The binder covered a largely helical face of the probable chemoreceptor glutamine deamidase CheD, a bacterial protein. This surface combined an exposed tryptophan, several basic side chains, a hydrophobic patch between two helices and an adjoining loop. All structures and binding effects described here were computed, not measured.

Target sequence: MNRIVIGVADLKISSNIEDMLITYALGSCIAVAVYDPVVKVGGLLHFMLPDSKLDLNKAKAAPAMFADTGIPLLFKSCYRLGAKKRRMIVKVAGGASSTDNSNYFRVGQKNITALRKIFWKNNVLIDGEDTGGGHNRTVSLDIFSGKVVVKNSSGVWKEL

Starting binder, a 92-residue miniprotein: SEEEESKRLARRLLRLLKRRGMSDENLRKLRKKFRGRRARRRLLRLLRSQGSLDKAADIMMEIAEDVDPDEDDDDEYDISDEDDEDDVDDDD

Co-folded model of the target and the binder:
């Protein structure tokens, strides 16, 4: 099993059944895991901010940083490997509010709202969700099975 | 029919949002948006996924401030694939 780490403001796609995609330390950030079980293509995105209009130059350089640029990139990248939108299983986690005391008050909730608007506009259903609250999360996607696991800061594991 | 069901659900949702205190401006924006068949189909999908009108209303209260009634559904948030692009062109 190959562990592929996705950093903050980044995404990775895989069609290798030996891969496990994993991202750590989700506070107010969101992990979006997508998977086509027919072709066994999956992707994991770790976005930080809801809206590319907050910094258009960063959106061009690092589109995975924002929900509105990162989510389309995640799906389109999976399509290039043969995934189909109608088969995509979508699971999301993150968006904690208690760890985010920056000048961008309630970034966690704003990330959740942006996520919901984007999926609503695109007729995408969320198949599993662990969002909000006050705990940091780790999220993994196993490419062989499509299994998405969330570990909270207390060490409890949950499959989505 | 699905179109008649979607129109009926949109009216019910708008009444529920009004009772929950959504502003008249946001209700007008959503009413204008729901004249479109595509937006009504999204509403049906949302209701089917959430299992209740009340849960759908919670989501709509959350996102209503970002609704632009004049905005084209093919904005920069596009995650369509080739199958969706065919469906999008037939809307109206």
């Amino acid at each position: 099993m190959n562990r592929i780490v996705i950093g903050v403001a980044d995404l990775k796609i895989s069609s290798n059944i030996e891969d496990m995609l994993i991202t750590y330390a989700l506070g107010s950030c969101i992990a979006v895991a997508v998977y086509d079980p027919v072709v066994k293509v999956g992707g994991l995105l770790h976005f930080m901010l809801p809206d590319s209009k907050l910094d258009l130059n960063k959106a061009k350089a690092a589109p995975a940083m924002f929900a509105d640029t990162g989510i389309p990139l995640l799906f389109k990248s999976c399509y290039r490997l043969g995934a189909k939108k109608r088969r995509m299983i979508v699971k999301v986690a993150g968006g904690a509010s208690s760890t985010d005391n920056s000048n961008y008050f309630r970034v966690g909730q704003k990330n959740i709202t942006a996520l919901r608007k984007i999926f609503w506009k695109n007729n995408v259903l969320i198949d599993g969700e662990d969002t909000g609250g006050g705990h940091n999360r780790t999220v993994s996607l196993d490419i062989f099975s499509g299994k998405v696991v969330v570990k909270n800061s207390s060490g409890v594991w949950k499959e989505l | 029919s699905e179109e008649e069901e979607s129109k009926r659900l949109a009216r019910r949702l708008l009444r529920l949002l009004k009772r929950r205190g959504m502003s008249d401006e946001n209700l007008r924006k959503l009413r204008k948006k729901f004249r479109g068949r595509r937006a009504r189909r999204r509403l049906l999908r949302l209701l089917r996924s959430q299992g209740s009108l009340d849960k759908a209303a919670d989501i709509m209260m959350e996102i209503a401030e970002d609704v632009d009634p004049d905005e084209d559904d093919d904005d920069e948030y596009d995650i369509s694939d080739e199958d969706d692009e065919d469906d999008v062109d037939d809307d109206d």

At the start, the binder's third and fourth helices lay around the target's W120, with the fourth also running past T113, R116 and K117. The binder's acidic tail continued across the target, placing I79 in the patch formed by target I71, P72, F75, F119, N122 and V124.

In the first trial, E62->L reduced predicted binding. The binder's glutamate, on the fourth helix, had hydrogen-bonded to target Q109, lain against T113 and formed a salt bridge with R116. With leucine, the complex could not be modelled with confidence. The branched side chain may have fitted this spot too poorly to make up for the lost polar contacts.

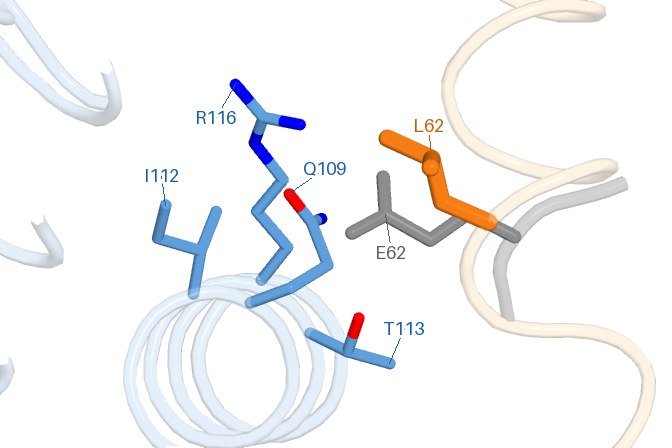
E62->L beside target Q109, I112, T113 and R116, with the old side chain in gray, the new one in orange and target residues in blue. Each close-up shows one of several predicted models, with close polar atoms joined by dashes; a bond that most other predictions lack is treated as absent in the text.

The second trial paired S49->H with V67->L, and predicted binding was improved. On the binder's third helix, serine had reached only target L125, whereas histidine also lay against I126 and D127 and hydrogen-bonded to the I126 backbone. Binder residue 67 only grazed target K117 in either form. Elsewhere, binder F34 met target W120 and binder R45 gained hydrogen bonds to N123. The histidine's longer reach was a plausible cause, though it was not tested alone. This design became the current lead.

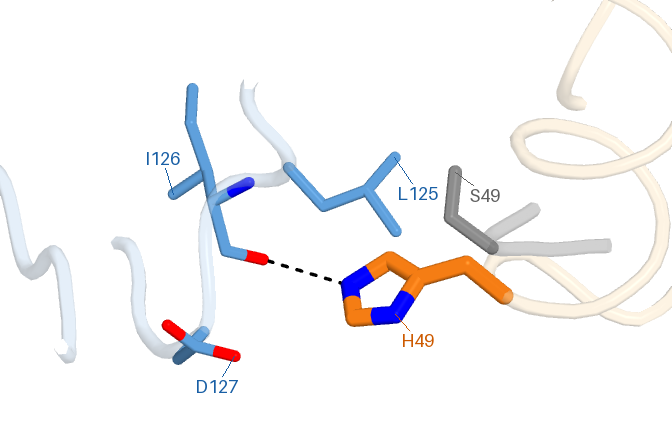
S49->H with target L125, I126 and D127.

The combination of F34->Y and D68->P, in the third trial, was strongly disfavored by the calculation. Binder F34 had rested on target W120, while binder D68 had no consistent partner. No reliable pose emerged, so the added hydroxyl and the proline's constraint on the loop both remained possible causes.

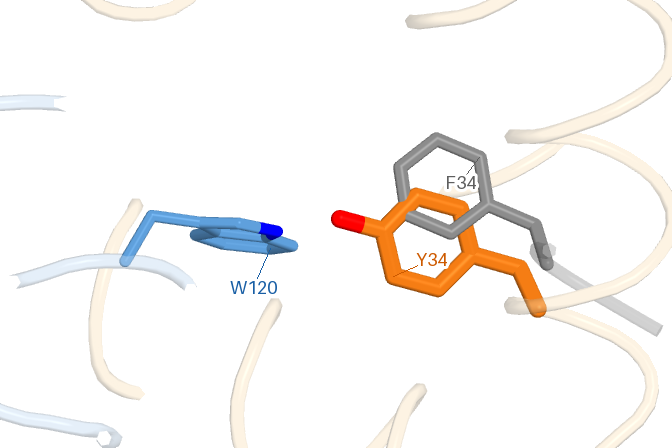
F34->Y near target W120, with the variant laid onto the earlier design's pose.

I79->E, the fourth trial, was predicted to be harmful. The binder's isoleucine had nestled against target F75, F119 and N122, with backbone hydrogen bonds to Y79 and N122. Glutamate merely brushed target Y79, and the pose shifted. Binder Y77 moved against target P72 and N122 but did not reach F75 or F119, which suggested that the hydrophobic patch had been left without a good occupant.

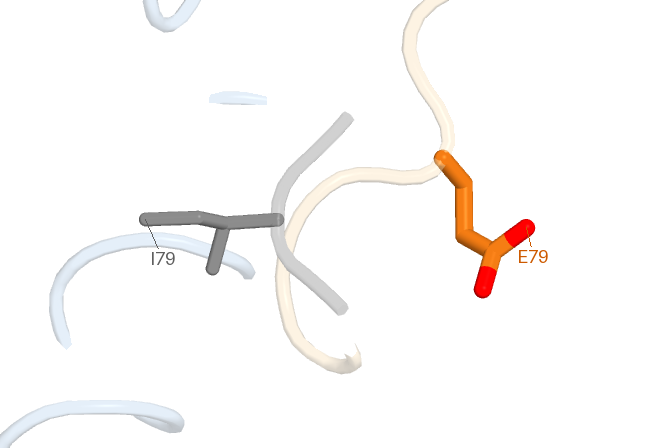
I79->E, with the old binder laid onto the new pose and no target residue close enough to be drawn.

In the fifth trial, I63->L lowered predicted binding. Leucine, on the binder's fourth helix, kept the isoleucine's contacts with target R116 and W120 and added K117, but binder F34 lost touch with W120. Moving the side chain's branch point may have disturbed the packing around the tryptophan.

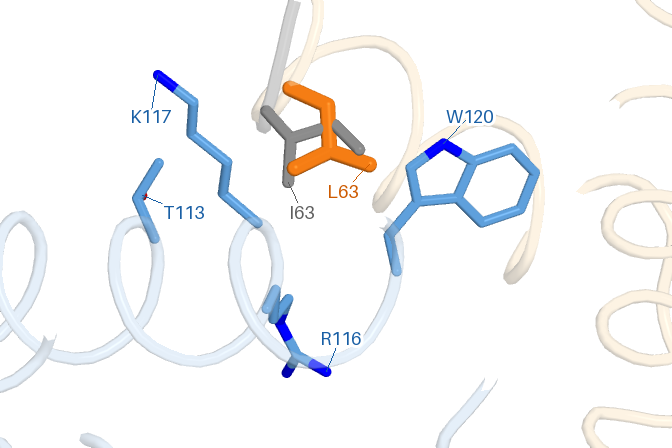
I63->L among target T113, R116, K117 and W120.

The sixth trial made D66->N and D68->Q, which together were disfavored by the calculation. Binder D66 had lain against target K117 and bonded to it through the backbone, whereas asparagine touched T113 instead. Binder E62 also lost its hydrogen bond to the T113 backbone, and binder residue 68 still had no regular partner. The loosened hold on this target helix may have mattered, but the two substitutions could not be judged separately.

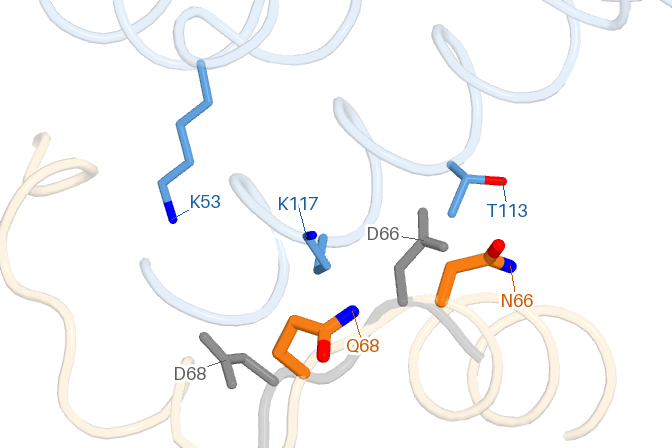
D66->N and D68->Q with target K53, T113 and K117.

With R42->Q, R45->I and D74->E in the seventh trial, predicted binding was greatly reduced. On the binder's third helix, R42 had lain against target W120 and N123 and bonded to the K121 backbone, while R45 had bonded to N123 and touched L125. Binder D74 had only skimmed target K121. The variant had no dependable pose. Losing the arginines seemed the likeliest cause, since their long side chains offer both packing surface and hydrogen-bond donors.

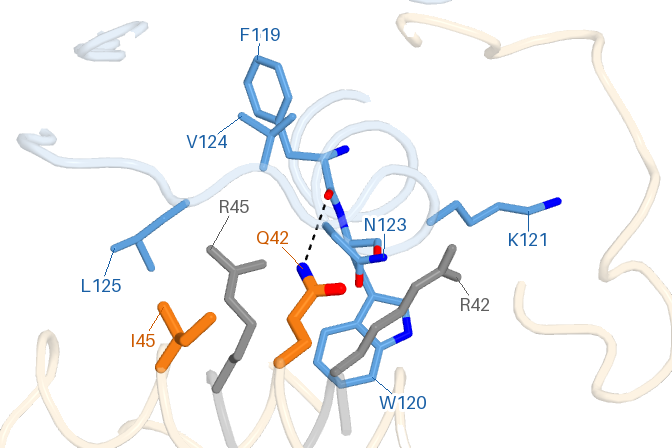
R42->Q and R45->I near target W120, K121, N123 and L125.

E62->F was predicted to be harmful in the eighth trial. The binder gave up hydrogen bonds to target Q109 and T113 and the salt bridge with R116, and its placement became uncertain. Like leucine, the rigid ring may have been the wrong shape for this site.

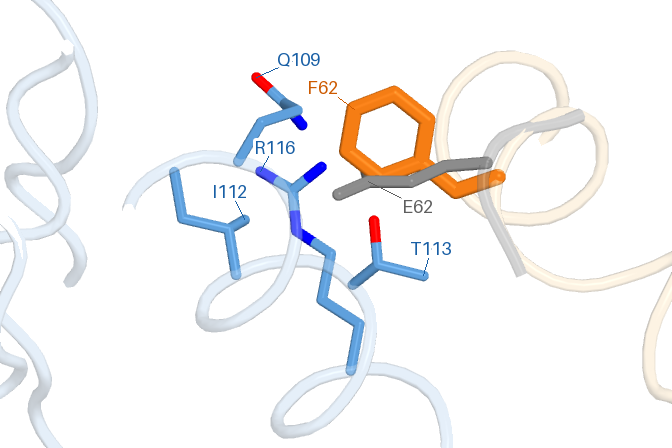
E62->F beside target Q109, I112, T113 and R116.

The ninth trial combined M60->F, Y77->F and I79->E and was favored by the calculation. Binder residue 60 stayed against target W120, but the pose shifted and the tail rearranged. Binder Y77 had lain by target D68, I118 and K121. Phenylalanine, which has no hydroxyl to bury, instead entered the patch of I71, P72, F75, F119 and V124 and made a backbone hydrogen bond to target Y79. Binder E79 moved out to target Y79, K84 and K85, a basic setting suited to an acid. The substitution disfavored in the fourth trial was thus accommodated, probably because another residue now filled the patch. All three substitutions entered the current lead.

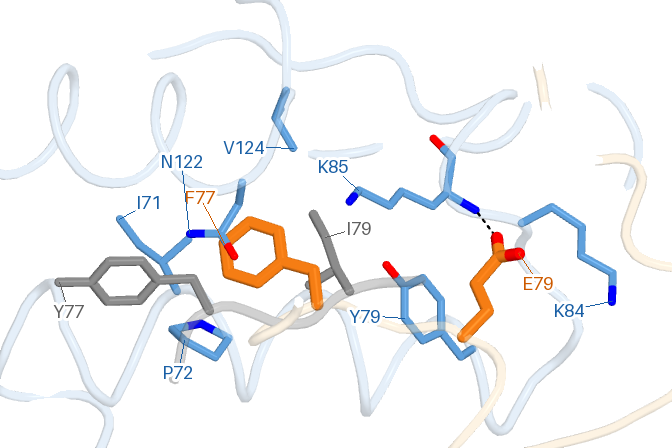
Y77->F and I79->E with target I71, P72, Y79, K84, K85, N122 and V124, the old binder laid onto the new pose.

In the tenth trial, D73->Q reduced predicted binding. The aspartate in the binder's tail had only grazed target W120 and K121, and glutamine grazed K121 alone. Binder H49 and D66 lost hydrogen bonds to target D127 and K117, respectively, and binder E62 packed less against R116. The slight local contacts did not explain these wider changes.

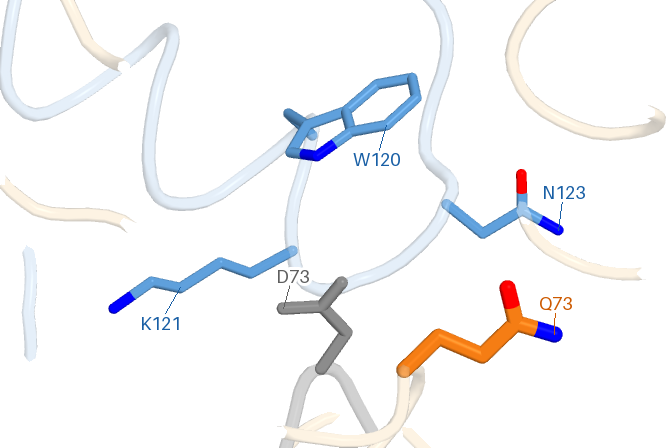
D73->Q near target W120, K121 and N123.

The eleventh trial brought together E71->Q, E79->L and D86->Y, a set predicted to be harmful. Neutralizing binder E71 removed its salt bridge with target K121, and binder residue 86 had no lasting contact before or after. As the pose shifted, binder L79 took the hydrophobic patch and F77 moved toward target D68. The two hydrophobic residues appeared to compete for one site, although the lost salt bridge could also have contributed.

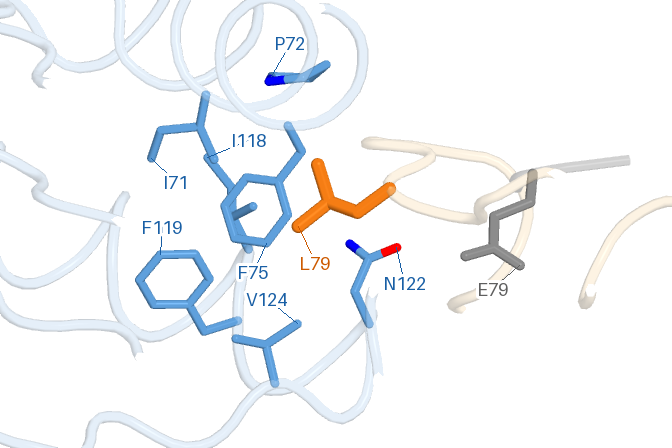
E79->L with target I71, P72, F75, F119, N122 and V124, the old binder laid onto the new pose.

D66->L, the twelfth trial, left predicted binding essentially unchanged. Binder L66 still lay against target K117, though without the backbone hydrogen bond. Contact with the lysine's hydrocarbon stem may have offset that loss. The current lead kept its aspartate.

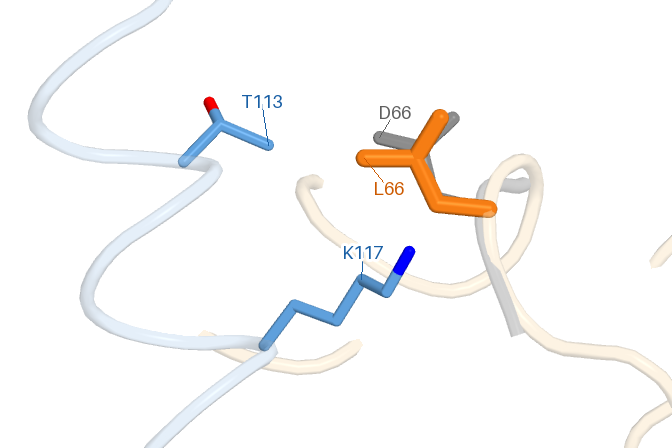
D66->L with target T113 and K117.

In the thirteenth trial, E62->M was predicted to be helpful. The binder lost its hydrogen bonds to target Q109 and T113 and its salt bridge with R116, but methionine settled against I112, T113 and R116, and binder I59 also reached R116. The charge was therefore dispensable in this design. Methionine is unbranched and flexible, like glutamate, which may explain why it fitted where leucine and phenylalanine had not. It was carried forward.

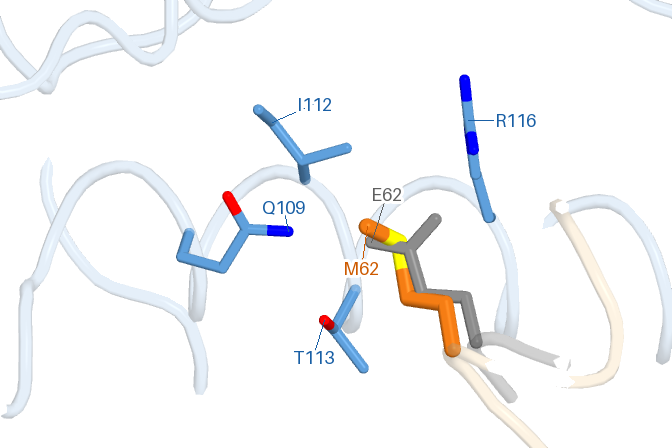
E62->M beside target Q109, I112, T113 and R116.

Q50->E improved predicted binding in the fourteenth trial. Glutamine, on the binder's third helix, had just brushed target I126, and glutamate made similarly light contact with both I126 and R116. Attraction to the arginine, which no longer had binder E62 as a partner, was a reasonable explanation despite the sparse contact. E50 joined the current lead.

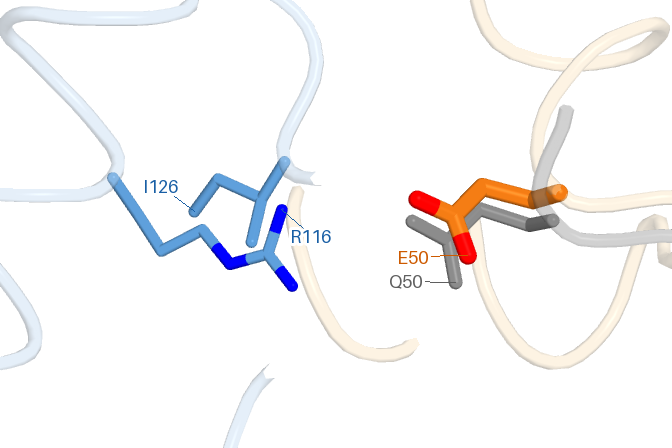
Q50->E near target R116 and I126.

The fifteenth trial returned to D66->L on this newer background, where it was predicted to be harmless but of no clear benefit. Binder L66 again kept the packing against target K117 without the backbone hydrogen bond, and it was not adopted.

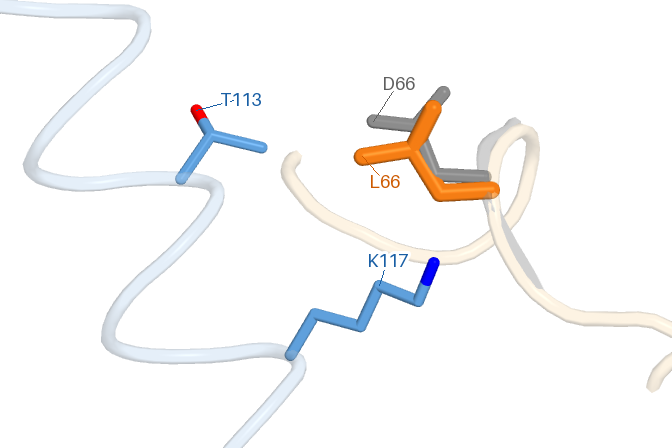
D66->L beside target T113 and K117.

In the sixteenth trial, R42->W, L43->Y, D66->L and E76->P together sharply reduced predicted binding. No trustworthy pose was found. Binder R42 had bonded to the target's K121 backbone, L43 had skimmed W120, and E76 had made backbone hydrogen bonds to target K76 and N122. Two larger rings could have crowded W120, and proline lacks a backbone NH to donate. D66->L, tolerated alone, was the least likely cause.

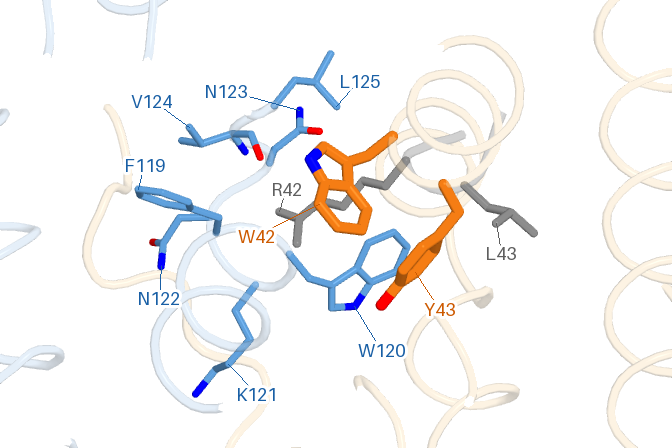
R42->W and L43->Y near target W120, K121 and N123, with the variant laid onto the earlier design's pose.

The seventeenth trial introduced H49->Y, F60->M, F77->Y and E79->I, and the calculation disfavored them as a group. Binder Y49 kept contact with target L125 and a hydrogen bond to D127, and M60 stayed on W120. The pose shifted, returning binder I79 to the hydrophobic patch and Y77 to target D68, I118 and K121, while binder L46 and L67 came away from W120. The result was consistent with a preference for F77 in the patch, though poorer coverage of the tryptophan might also account for it.

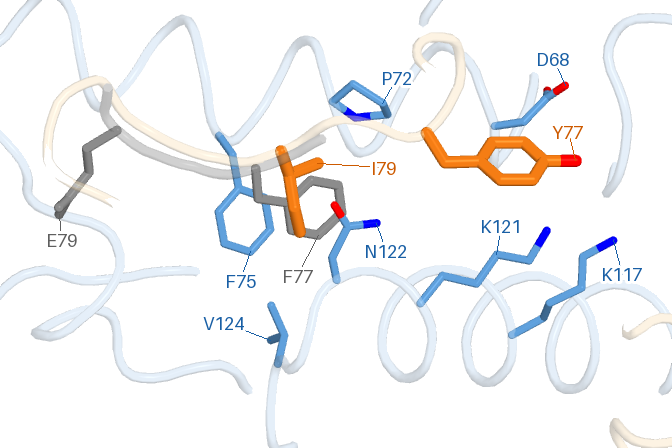
F77->Y and E79->I with target D68, P72, F75, K121, N122 and V124, the old binder laid onto the new pose.

With K33->I, E65->D, D66->L and E76->V in the eighteenth trial, predicted binding was improved. Binder V76 gained packing against target P72, keeping the backbone hydrogen bond to N122 but not the one to K76. Binder L66 retained both the packing and the backbone bond at target K117. Binder residue 33 lost a faint contact with W120, and residue 65 remained without a partner. The valine's added nonpolar contact at the rim of the patch was a plausible contributor, but it was not isolated. All four substitutions were kept.

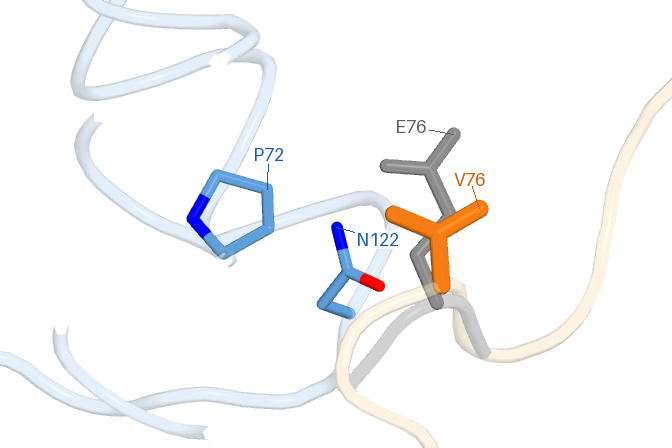
E76->V with target P72 and N122.

That design was the best overall, with a confidently modelled interface and predicted binding far better than at the start.

Final binder sequence: SEEEESKRLARRLLRLLKRRGMSDENLRKLRKIFRGRRARRRLLRLLRHEGSLDKAADIFMMIADLLDPDEDDDDVFDESDEDDEDDVDDDD

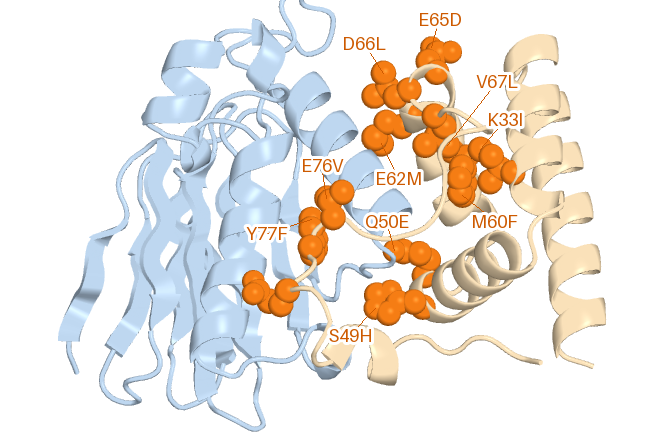
The final complex, with the target in pale blue, the binder in pale orange and the side chains that differ from the start as orange spheres.

Taken together, the predictions favored a binder that covered two hydrophobic sites. Target W120 was enclosed by binder F34, R42, L46, F60, I63 and L67, with isoleucine preferred to leucine at 63. The patch around target F75 and F119 was best served by phenylalanine at binder position 77, flanked by V76 on target P72 and E79 on target Y79. Along target I112, T113 and R116, the preference was for a flexible, unbranched residue at binder position 62, with methionine the best of those tried. Position 66 accepted either aspartate or leucine against target K117.

Around these sites, the favored designs used hydrogen-bond donors against the target's backbone, with binder R42 at W120, R45 at N123 and H49 at I126. Acidic residues met the basic rim, where binder E50, E71 and D75 finally formed salt bridges with target R116, K121 and K85, respectively. The predictions argued against leucine or phenylalanine at binder position 62, glutamine at 73, and a charge at 79 unless another residue filled the patch. They also counselled caution over replacing the arginines, putting proline in the tail or adding a rival hydrophobic residue at 79, although those changes were tested only in combination with others.